# Recognizing a helical face of gp16 with an antibody Fv

The starting design is an antibody Fv, with heavy-chain (HC) and light-chain (LC) variable domains, set against the Mu-like prophage protein gp16 from Rhodobacterales. All structures and binding effects described here come from computer modelling rather than experiment. Residues are numbered sequentially along each chain, and those without an HC or LC label belong to the target.

Target sequence: MSLTKPQYAVMAIARKKLGMSDDEYRSALTLIADVTSTTELDQEGFEAMMGYFEWRGFVPEKAKGPNYGKRPGMASFAQLELIRTLWSEYTDRKGDEASLTKWLERTFKITSPRFLTMTDARKAITALKAMKSRAA

Starting design: VH: EVQLVESGGGLVQPGGSLRLSCAASGFPLSVRSMHWVRQAPGKGLEWVGAISRNLGRINYADSVKGRFTISADTSKNTAYLQMNSLRAEDTAVYYCARRPVGLRGVGIYYWGQGTLVTVSS VL: DIQMTQSPSSLSASVGDRVTITCRASQVIYFGLAWYQQKPGKAPKLLIYAISKLQSGVPSRFSGSGSGTDFTLTISSLQPEDFATYYCQQSYSRKYTFGQGTKVEIK

The predicted pose of the binder on its target:
């Protein structure tokens, strides 16, 4: 079974982030997955290559927190991810979803990011940018 | 348990032919590559060639290319080395070998016991 | 083809000695290097894969290092069972090649 489009994209991202030349990448395909091109990979070969990339230090980018889906009037996933990024930056990478939730409780009187409205998400983004600027 | 057993070695005259077999057990031959490595008496290891499972890709060392043919019969879980136009310098113990998938596959972990081929008048 | 050159071709050593064997590739082989031990009448035994990774069941006195074209196998304290021939091998190319071997003998 060939790879999906997202799987091909992750392969390309990993190769770029690790700075692998064409020769190095083809060698890894041969050594790790016993194939000569990315298009020959099966699912086991993909998992083996991901294990190799992670061994080299590749960390796949992933969402910082939950996606609550489409909810009219509520913060979009994009707004939540920006808030999570700003929180991470403000807290010098020490903050997490739990600490963000406590800040949202104190500031917007909600018990979870799930309940943040679109309007309050805009306010949160503005506030976090100001907080980051003052902490600098 | 992975096992590899070579057979078919023996004495043959120069210019003759011989077919070696590598019976595999503990894994399907169709899912991974198989390698042939030889060692002349008192000499070092020499890679002979390999058959990859993907697209039937086969590679040979220059010293044997055109004379040796690697094949496999997946229904018998057996790889073959057909050796033609044999020369005295082909005298060696012939091993079949396999590497695991993943990072550990950078090394050849699985080896058979070897089978001796003697090319002599 | 990628040539693999080992040095020395043979050496004599005593039990307890530190032994170093070098291997040079004719071009960069990245992580595609392995080391093997072979005793007479036996198939080669994998010691080290990917330059420095110790195969399961291999004693910790064996170690591998190097990068680019220059690689080293070290035995920190030679034991009686370590008298054997050692080979490096590249698998970066589709055509694998071995070094010529290093015979380690009793002094």
């Amino acid at each position: 079974m060939s790879l999906t489009k997202p799987q091909y994209a992750v392969m390309a991202i990993a190769r770029k982030k690790l700075g692998m030349s064409d020769d190095e990448y083809r060698s890894a395909l041969t050594l790790i997955a016993d194939v000569t091109s990315t298009t020959e990979l099966d699912q086991e070969g993909f998992e083996a290559m991901m294990g190799y990339f992670e061994w080299r230090g590749f960390v796949p980018e992933k969402a910082k927190g939950p996606n609550y889906g489409k909810r009219p009037g509520m913060a979009s996933f994009a707004q939540l991810e920006l808030i999570r990024t700003l929180w991470s930056e403000y807290t010098d990478r020490k903050g997490d979803e739990a600490s963000l939730t406590k800040w949202l409780e104190r500031t917007f009187k909600i018990t979870s990011p799930r309940f943040l409205t679109m309007t309050d998400a805009r306010k949160a983004i503005t506030a976090l940018k100001a907080m980051k600027s003052r902490a600098a | 348990e992975v096992q590899l057993v070579e057979s078919g070695g023996g004495l043959v005259q120069p210019g003759g032919s011989l077919r070696l077999s590598c019976a595999a057990s503990g894994f399907p031959l169709s899912v991974r590559s198989m390698h042939w490595v030889r060692q002349a008496p008192g000499k070092g290891l020499e890679w002979v060639g390999a058959i990859s499972r993907n697209l039937g890709r086969i590679n040979y060392a220059d010293s044997v290319k055109g004379r040796f043919t690697i094949s496999a019969d997946t229904s018998k879980n057996t790889a073959y080395l057909q050796m033609n136009s044999l020369r005295a310098e082909d005298t060696a113990v012939y091993y079949c070998a396999r590497r695991p998938v993943g990072l550990r596959g950078v090394g050849i972990y699985y080896w058979g016991q070897g089978t001796l081929v003697t090319v002599s008048s | 083809d990628i040539q693999m050159t080992q040095s020395p071709s043979s050496l004599s050593a005593s039990v307890g000695d530190r032994v170093t064997i070098t291997c040079r590739a004719s071009q960069v082989i990245y992580f595609g290097l392995a080391w093997y031990q072979q005793k007479p009448g036996k198939a080669p035994k994998l010691l080290i894969y990917a330059i420095s990774k110790l195969q399961s069941g291999v004693p910790s006195r064996f170690s591998g290092s190097g990068s680019g074209t220059d690689f080293t196998l070290t035995i920190s304290s030679l034991q009686p069972e370590d008298f054997a021939t050692y080979y490096c091998q590249q698998s970066y190319s589709r055509k694998y090649t071995f070094g010529q071997g290093t015979k380690v003998e009793i002094k």

The Fv covers a largely helical surface that has a hydrophobic patch and an acidic rim. HC Leu103, HC Val106 and LC Phe31 gather on the patch, which includes Leu31, Ile32, Tyr52 and Trp55. Beside them, LC Tyr30 meets Glu24 and LC Tyr92 meets Ser27.

Along the rim, HC Arg32, HC Arg53 and HC Arg99 form salt bridges with Glu44, Asp42 and Asp34, respectively. HC Ser33 hydrogen-bonds to Asp34, and HC Arg57 to Thr36. The target's backbone is also engaged, by HC Arg99 at Thr30 and Leu31 and by HC Gly102 at Ile32.

## HC V106L

HC Val106, in CDR-H3, rests against Leu31. Lengthening it to leucine is predicted to be harmful, and the starting design remains the best design so far. The model cannot place the variant with confidence, so its contacts offer no explanation. The longer side chain may fit poorly among these particular neighbors.

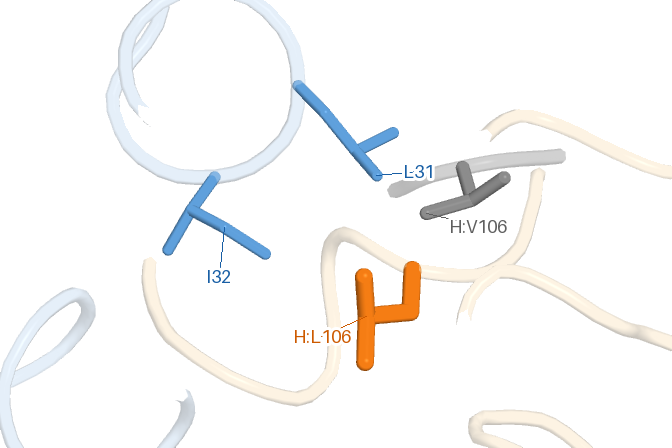
HC V106L near Leu31 and Ile32, with the old side chain gray, the new one orange and target residues blue. These views use one predicted model apiece and draw its polar contacts as dashes; the text goes by what most predictions agree on, which may be fewer bonds.

## HC G102N

HC Gly102 makes a backbone-to-backbone hydrogen bond with Ile32. With asparagine in its place, the design ranks lower and the swap is dropped. No reliable binding geometry emerges. Glycine allows unusually close approach and unusual backbone angles, and this bond may depend on either.

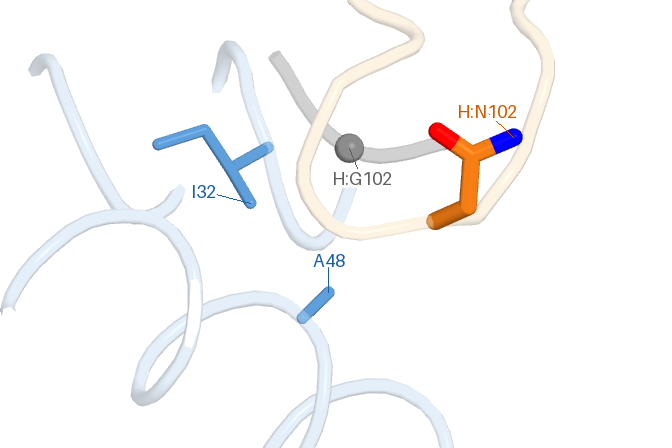
HC G102N with the target's Ile32 and Ala48.

## LC F31L

The ring of LC Phe31, in CDR-L1, lies across Ala28, Leu31, Ile32 and Tyr52. Swapping it for leucine is predicted to destabilize the complex, so phenylalanine stays. The variant's placement is uncertain, but a smaller, branched side chain plausibly covers less of this broad patch than a flat ring does.

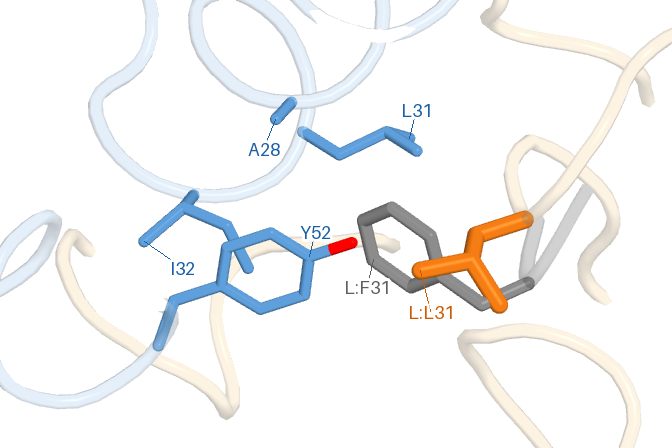
LC F31L beside Ala28, Leu31, Ile32 and Tyr52 of the target.

## HC G105P

HC Gly105 only grazes Leu31. Proline here brings a predicted loss and is not kept. The model finds no dependable arrangement for the complex. Since proline restricts the backbone and removes its amide hydrogen, it may disturb the shape CDR-H3 takes against the target.

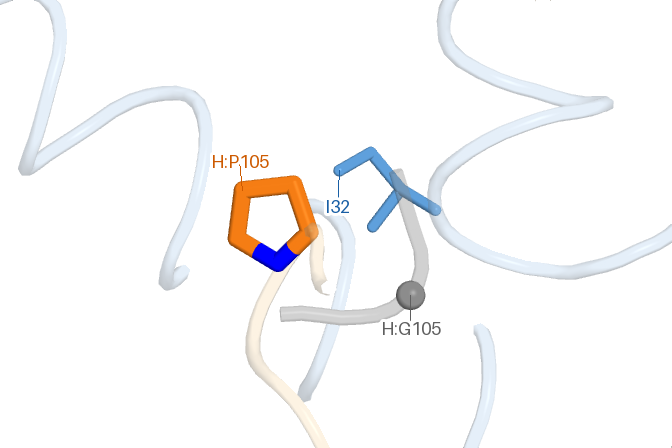
HC G105P near the target's Ile32, with the variant superimposed on the earlier design's pose.

## HC R57H

HC Arg57, in CDR-H2, leans on Thr36 and hydrogen-bonds to it. The swap to histidine is predicted to be harmless, though it offers no advantage, and arginine is retained. HC His57 hydrogen-bonds to Glu40 instead. One polar contact apparently substitutes for another at this edge of the site.

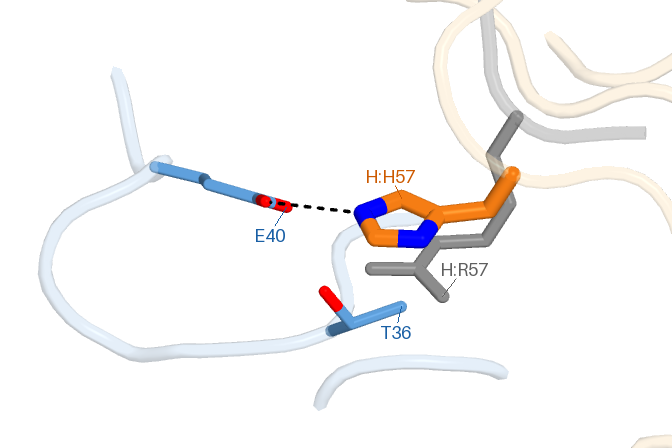
HC R57H with the target's Thr36 and Glu40.

## LC S91L

LC Ser91, in CDR-L3, makes glancing contact with Leu31. The leucine variant ranks higher and becomes the best design so far. Its contact with Leu31 is just as light, so the contacts do not account for the predicted gain. A nonpolar side chain may suit the border of the patch or support the neighboring loops.

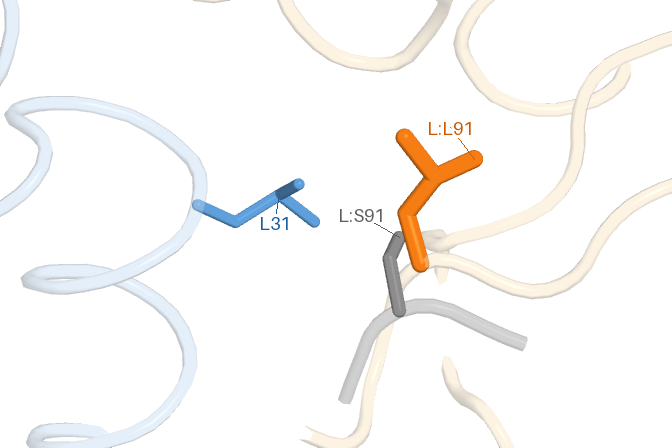
LC S91L next to the target's Leu31.

## HC G102Y

On the design carrying LC Leu91, tyrosine replaces HC Gly102, the backbone partner of Ile32. The result is a large predicted loss, and glycine stays. The variant has no well-defined position on the target. A bulky ring would probably be hard to accommodate where the two backbones meet.

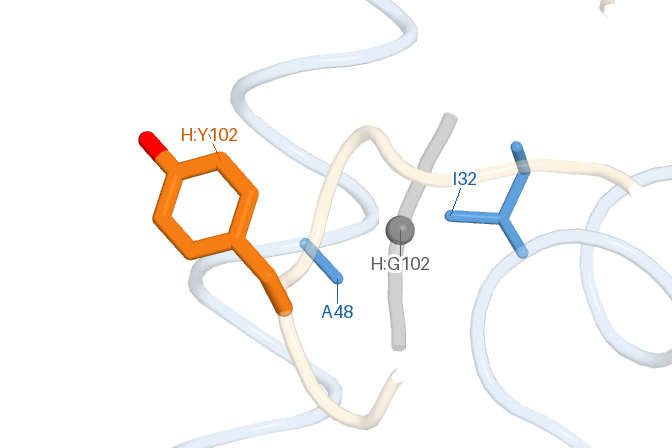
HC G102Y near the target's Ile32 and Ala48, with the variant overlaid on the earlier design's pose.

## HC G102L

This variant puts leucine, nonpolar and smaller than tyrosine, at the glycine that bonds to Ile32. It ranks far lower and is discarded. Again the modelled arrangement is unreliable. Matching the hydrophobic character of Ile32 seems not to make up for adding a side chain.

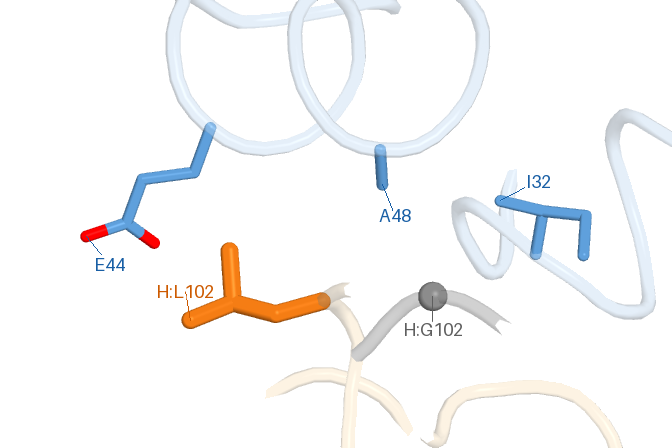
HC G102L among the target's Ile32, Glu44 and Ala48.

## HC L29I, L103I and V106L

These swaps are made together. HC Leu29 has no consistent target contact, HC Leu103 sits against Ile32 and Trp55, and HC Val106 touches Leu31. The combination ranks about level with the best design so far and is not adopted.

HC Ile29 stays clear of the target, HC Ile103 trades Ile32 for Tyr52 while keeping Trp55, and HC Leu106 reaches both Leu31 and Ile32. LC Phe31 loses those same residues and meets Arg56. HC Arg53 gains a hydrogen bond to the Ala33 backbone, and HC Arg99 settles against Leu31.

The patch appears to be shared out differently with no net benefit. HC V106L was predicted to be harmful alone in the starting design, so its effect may depend on context, although no single companion swap can be credited.

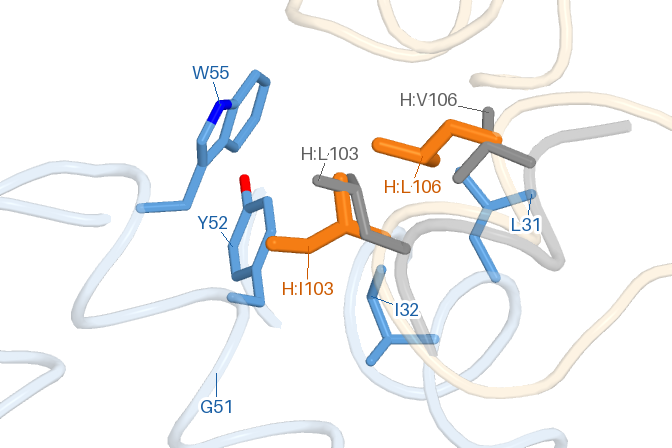
HC L103I and V106L with the target's Leu31, Ile32, Gly51, Tyr52 and Trp55.

## HC L103Y

HC Leu103, which spans Ile32 and Trp55, becomes tyrosine. This is predicted to destabilize the complex and is left behind. HC Tyr103 keeps Trp55 but loses Ile32, without picking up Tyr52. New contacts elsewhere, from HC Arg53 to Asp34, HC Arg99 to Leu31 and LC Ala50 to Trp55, do not compensate. The ring may be too large to nestle into the patch.

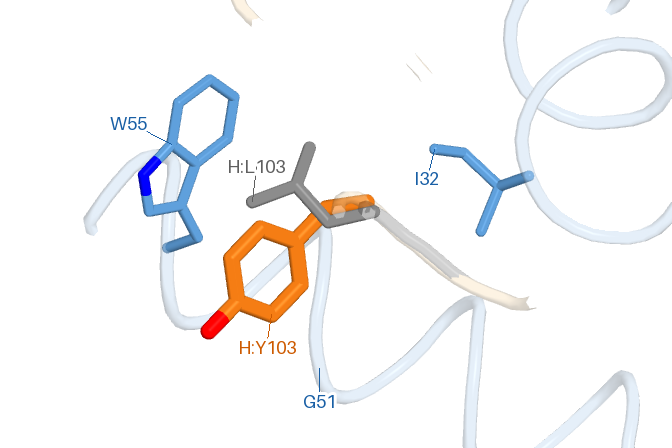
HC L103Y beside the target's Ile32, Gly51 and Trp55.

## HC G102D

Aspartate now takes the place of HC Gly102, opposite the Ile32 backbone. The swap is predicted to be very harmful and is not carried forward. The model gives no trustworthy pose. A negative charge near the acidic rim could add to the cost, but neutral replacements also rank lower, so the likeliest common cause is the loss of glycine's small size or backbone freedom.

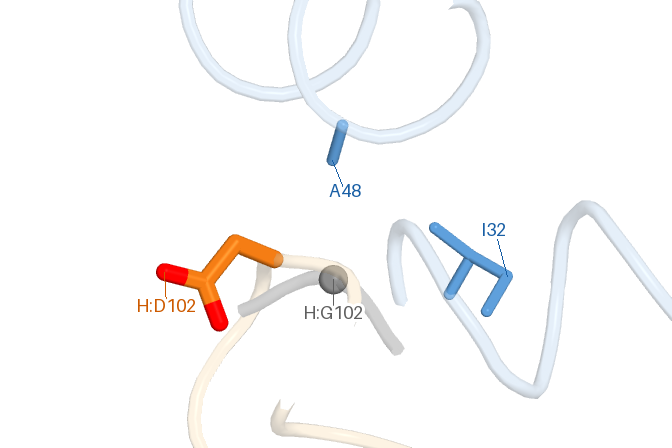
HC G102D near the target's Ile32 and Ala48.

## HC L103V

Here the leucine touching Ile32 and Trp55 is shortened to valine. The ranking is essentially unchanged, and leucine remains. Like isoleucine, HC Val103 contacts Tyr52 and Trp55. LC Ala50 and LC Lys53 also reach Trp55, and HC Arg99 meets Leu31. Compact aliphatic side chains seem able to offset the loss of Ile32 by finding Tyr52, which tyrosine does not do.

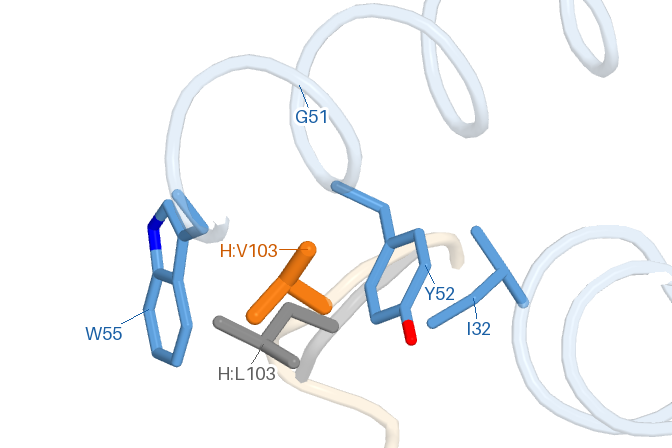
HC L103V with the target's Ile32, Gly51, Tyr52 and Trp55.

## HC V101L with LC F31Y and S93G

In the best design so far, HC Val101 touches Glu44, while LC Phe31 covers Ala28, Leu31, Ile32, Tyr52 and Trp55. LC Ser93 has no lasting target contact. Changing them to leucine, tyrosine and glycine, respectively, yields a large predicted gain, and all are carried forward.

HC Leu101 keeps Glu44 and extends to Ala33. LC Tyr31 holds the same patch except for Ala28, and LC Gly93 stays off the target. HC Arg32 gains a salt bridge with Asp42 and HC Arg99 contacts Leu31, while HC Arg57 loses a salt bridge with Glu40. The longer reach of leucine and the retained aromatic ring make chemical sense, but the individual contributions cannot be separated.

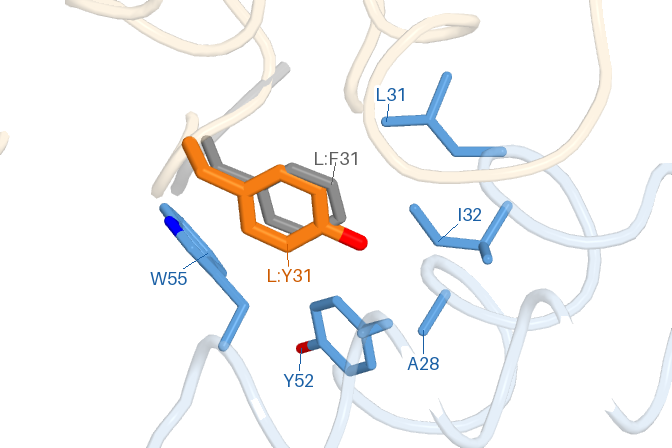
LC F31Y against the target's Ala28, Leu31, Ile32, Tyr52 and Trp55.

## HC P100D

HC Pro100, in CDR-H3, makes no persistent contact with the target. Aspartate in its place is predicted to stabilize the complex, giving a new best design so far.

HC Asp100 has no steady target contact either, but the interface shifts. HC Arg53 now lies against Asp34, makes a backbone hydrogen bond with it and also bonds to the Ala33 backbone. The HC Arg32 salt bridge to Asp42, the HC Ser33 backbone bond to Asp34 and the LC Leu91 contact with Leu31 disappear. The benefit is probably indirect, perhaps because removing proline lets the loops settle differently.

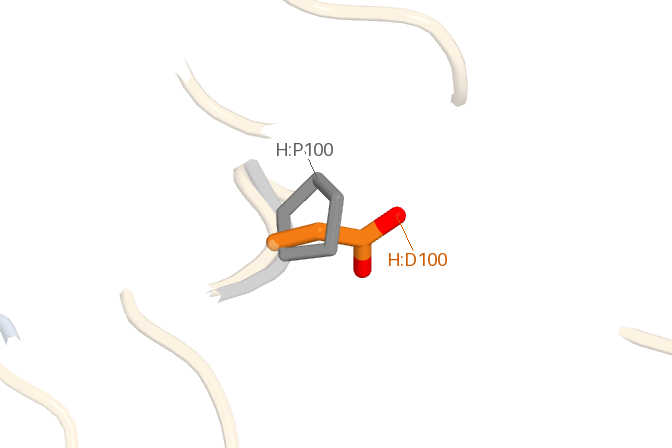
HC P100D, with no target residue close enough to be drawn.

## The resulting design

The best design overall carries HC P100D and V101L with LC F31Y, S91L and S93G. It ranks far higher than the start, and its interface is modelled with confidence.

Final design: VH: EVQLVESGGGLVQPGGSLRLSCAASGFPLSVRSMHWVRQAPGKGLEWVGAISRNLGRINYADSVKGRFTISADTSKNTAYLQMNSLRAEDTAVYYCARRDLGLRGVGIYYWGQGTLVTVSS VL: DIQMTQSPSSLSASVGDRVTITCRASQVIYYGLAWYQQKPGKAPKLLIYAISKLQSGVPSRFSGSGSGTDFTLTISSLQPEDFATYYCQQLYGRKYTFGQGTKVEIK

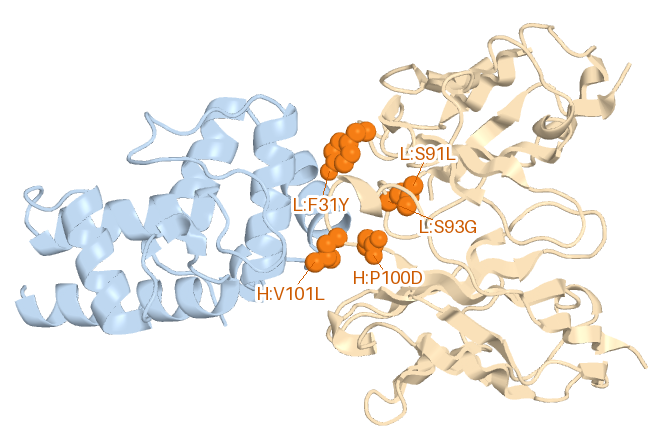
The whole final complex, with the target pale blue, the binder pale orange and the side chains that differ from the start as orange spheres.

## What this target wants from a binder

On the hydrophobic patch, the predictions favor an aromatic ring at LC 31, covering Leu31, Ile32, Tyr52 and Trp55, and a compact aliphatic side chain at HC 103. They also favor keeping valine at HC 106 against Leu31, and glycine at HC 102 for the backbone bond to Ile32.

The acidic rim is met by arginines in the final model. HC Arg32 pairs with Glu44, HC Arg53 with Asp42 and HC Arg57 with Asp34, while HC Arg99 holds the backbone of Thr30 and Leu31. Of these positions only HC 57 was varied, and histidine is predicted to be harmless there. LC Tyr92 adds a hydrogen bond to Asp23.

Leucine at LC 91 and aspartate at HC 100 are favored despite making little or no direct contact. Leucine at HC 101, tyrosine at LC 31 and glycine at LC 93 are supported only as a group. The predictions argue against adding a side chain at HC 102, and against proline at HC 105, tyrosine at HC 103, leucine at LC 31 and a lone swap to leucine at HC 106.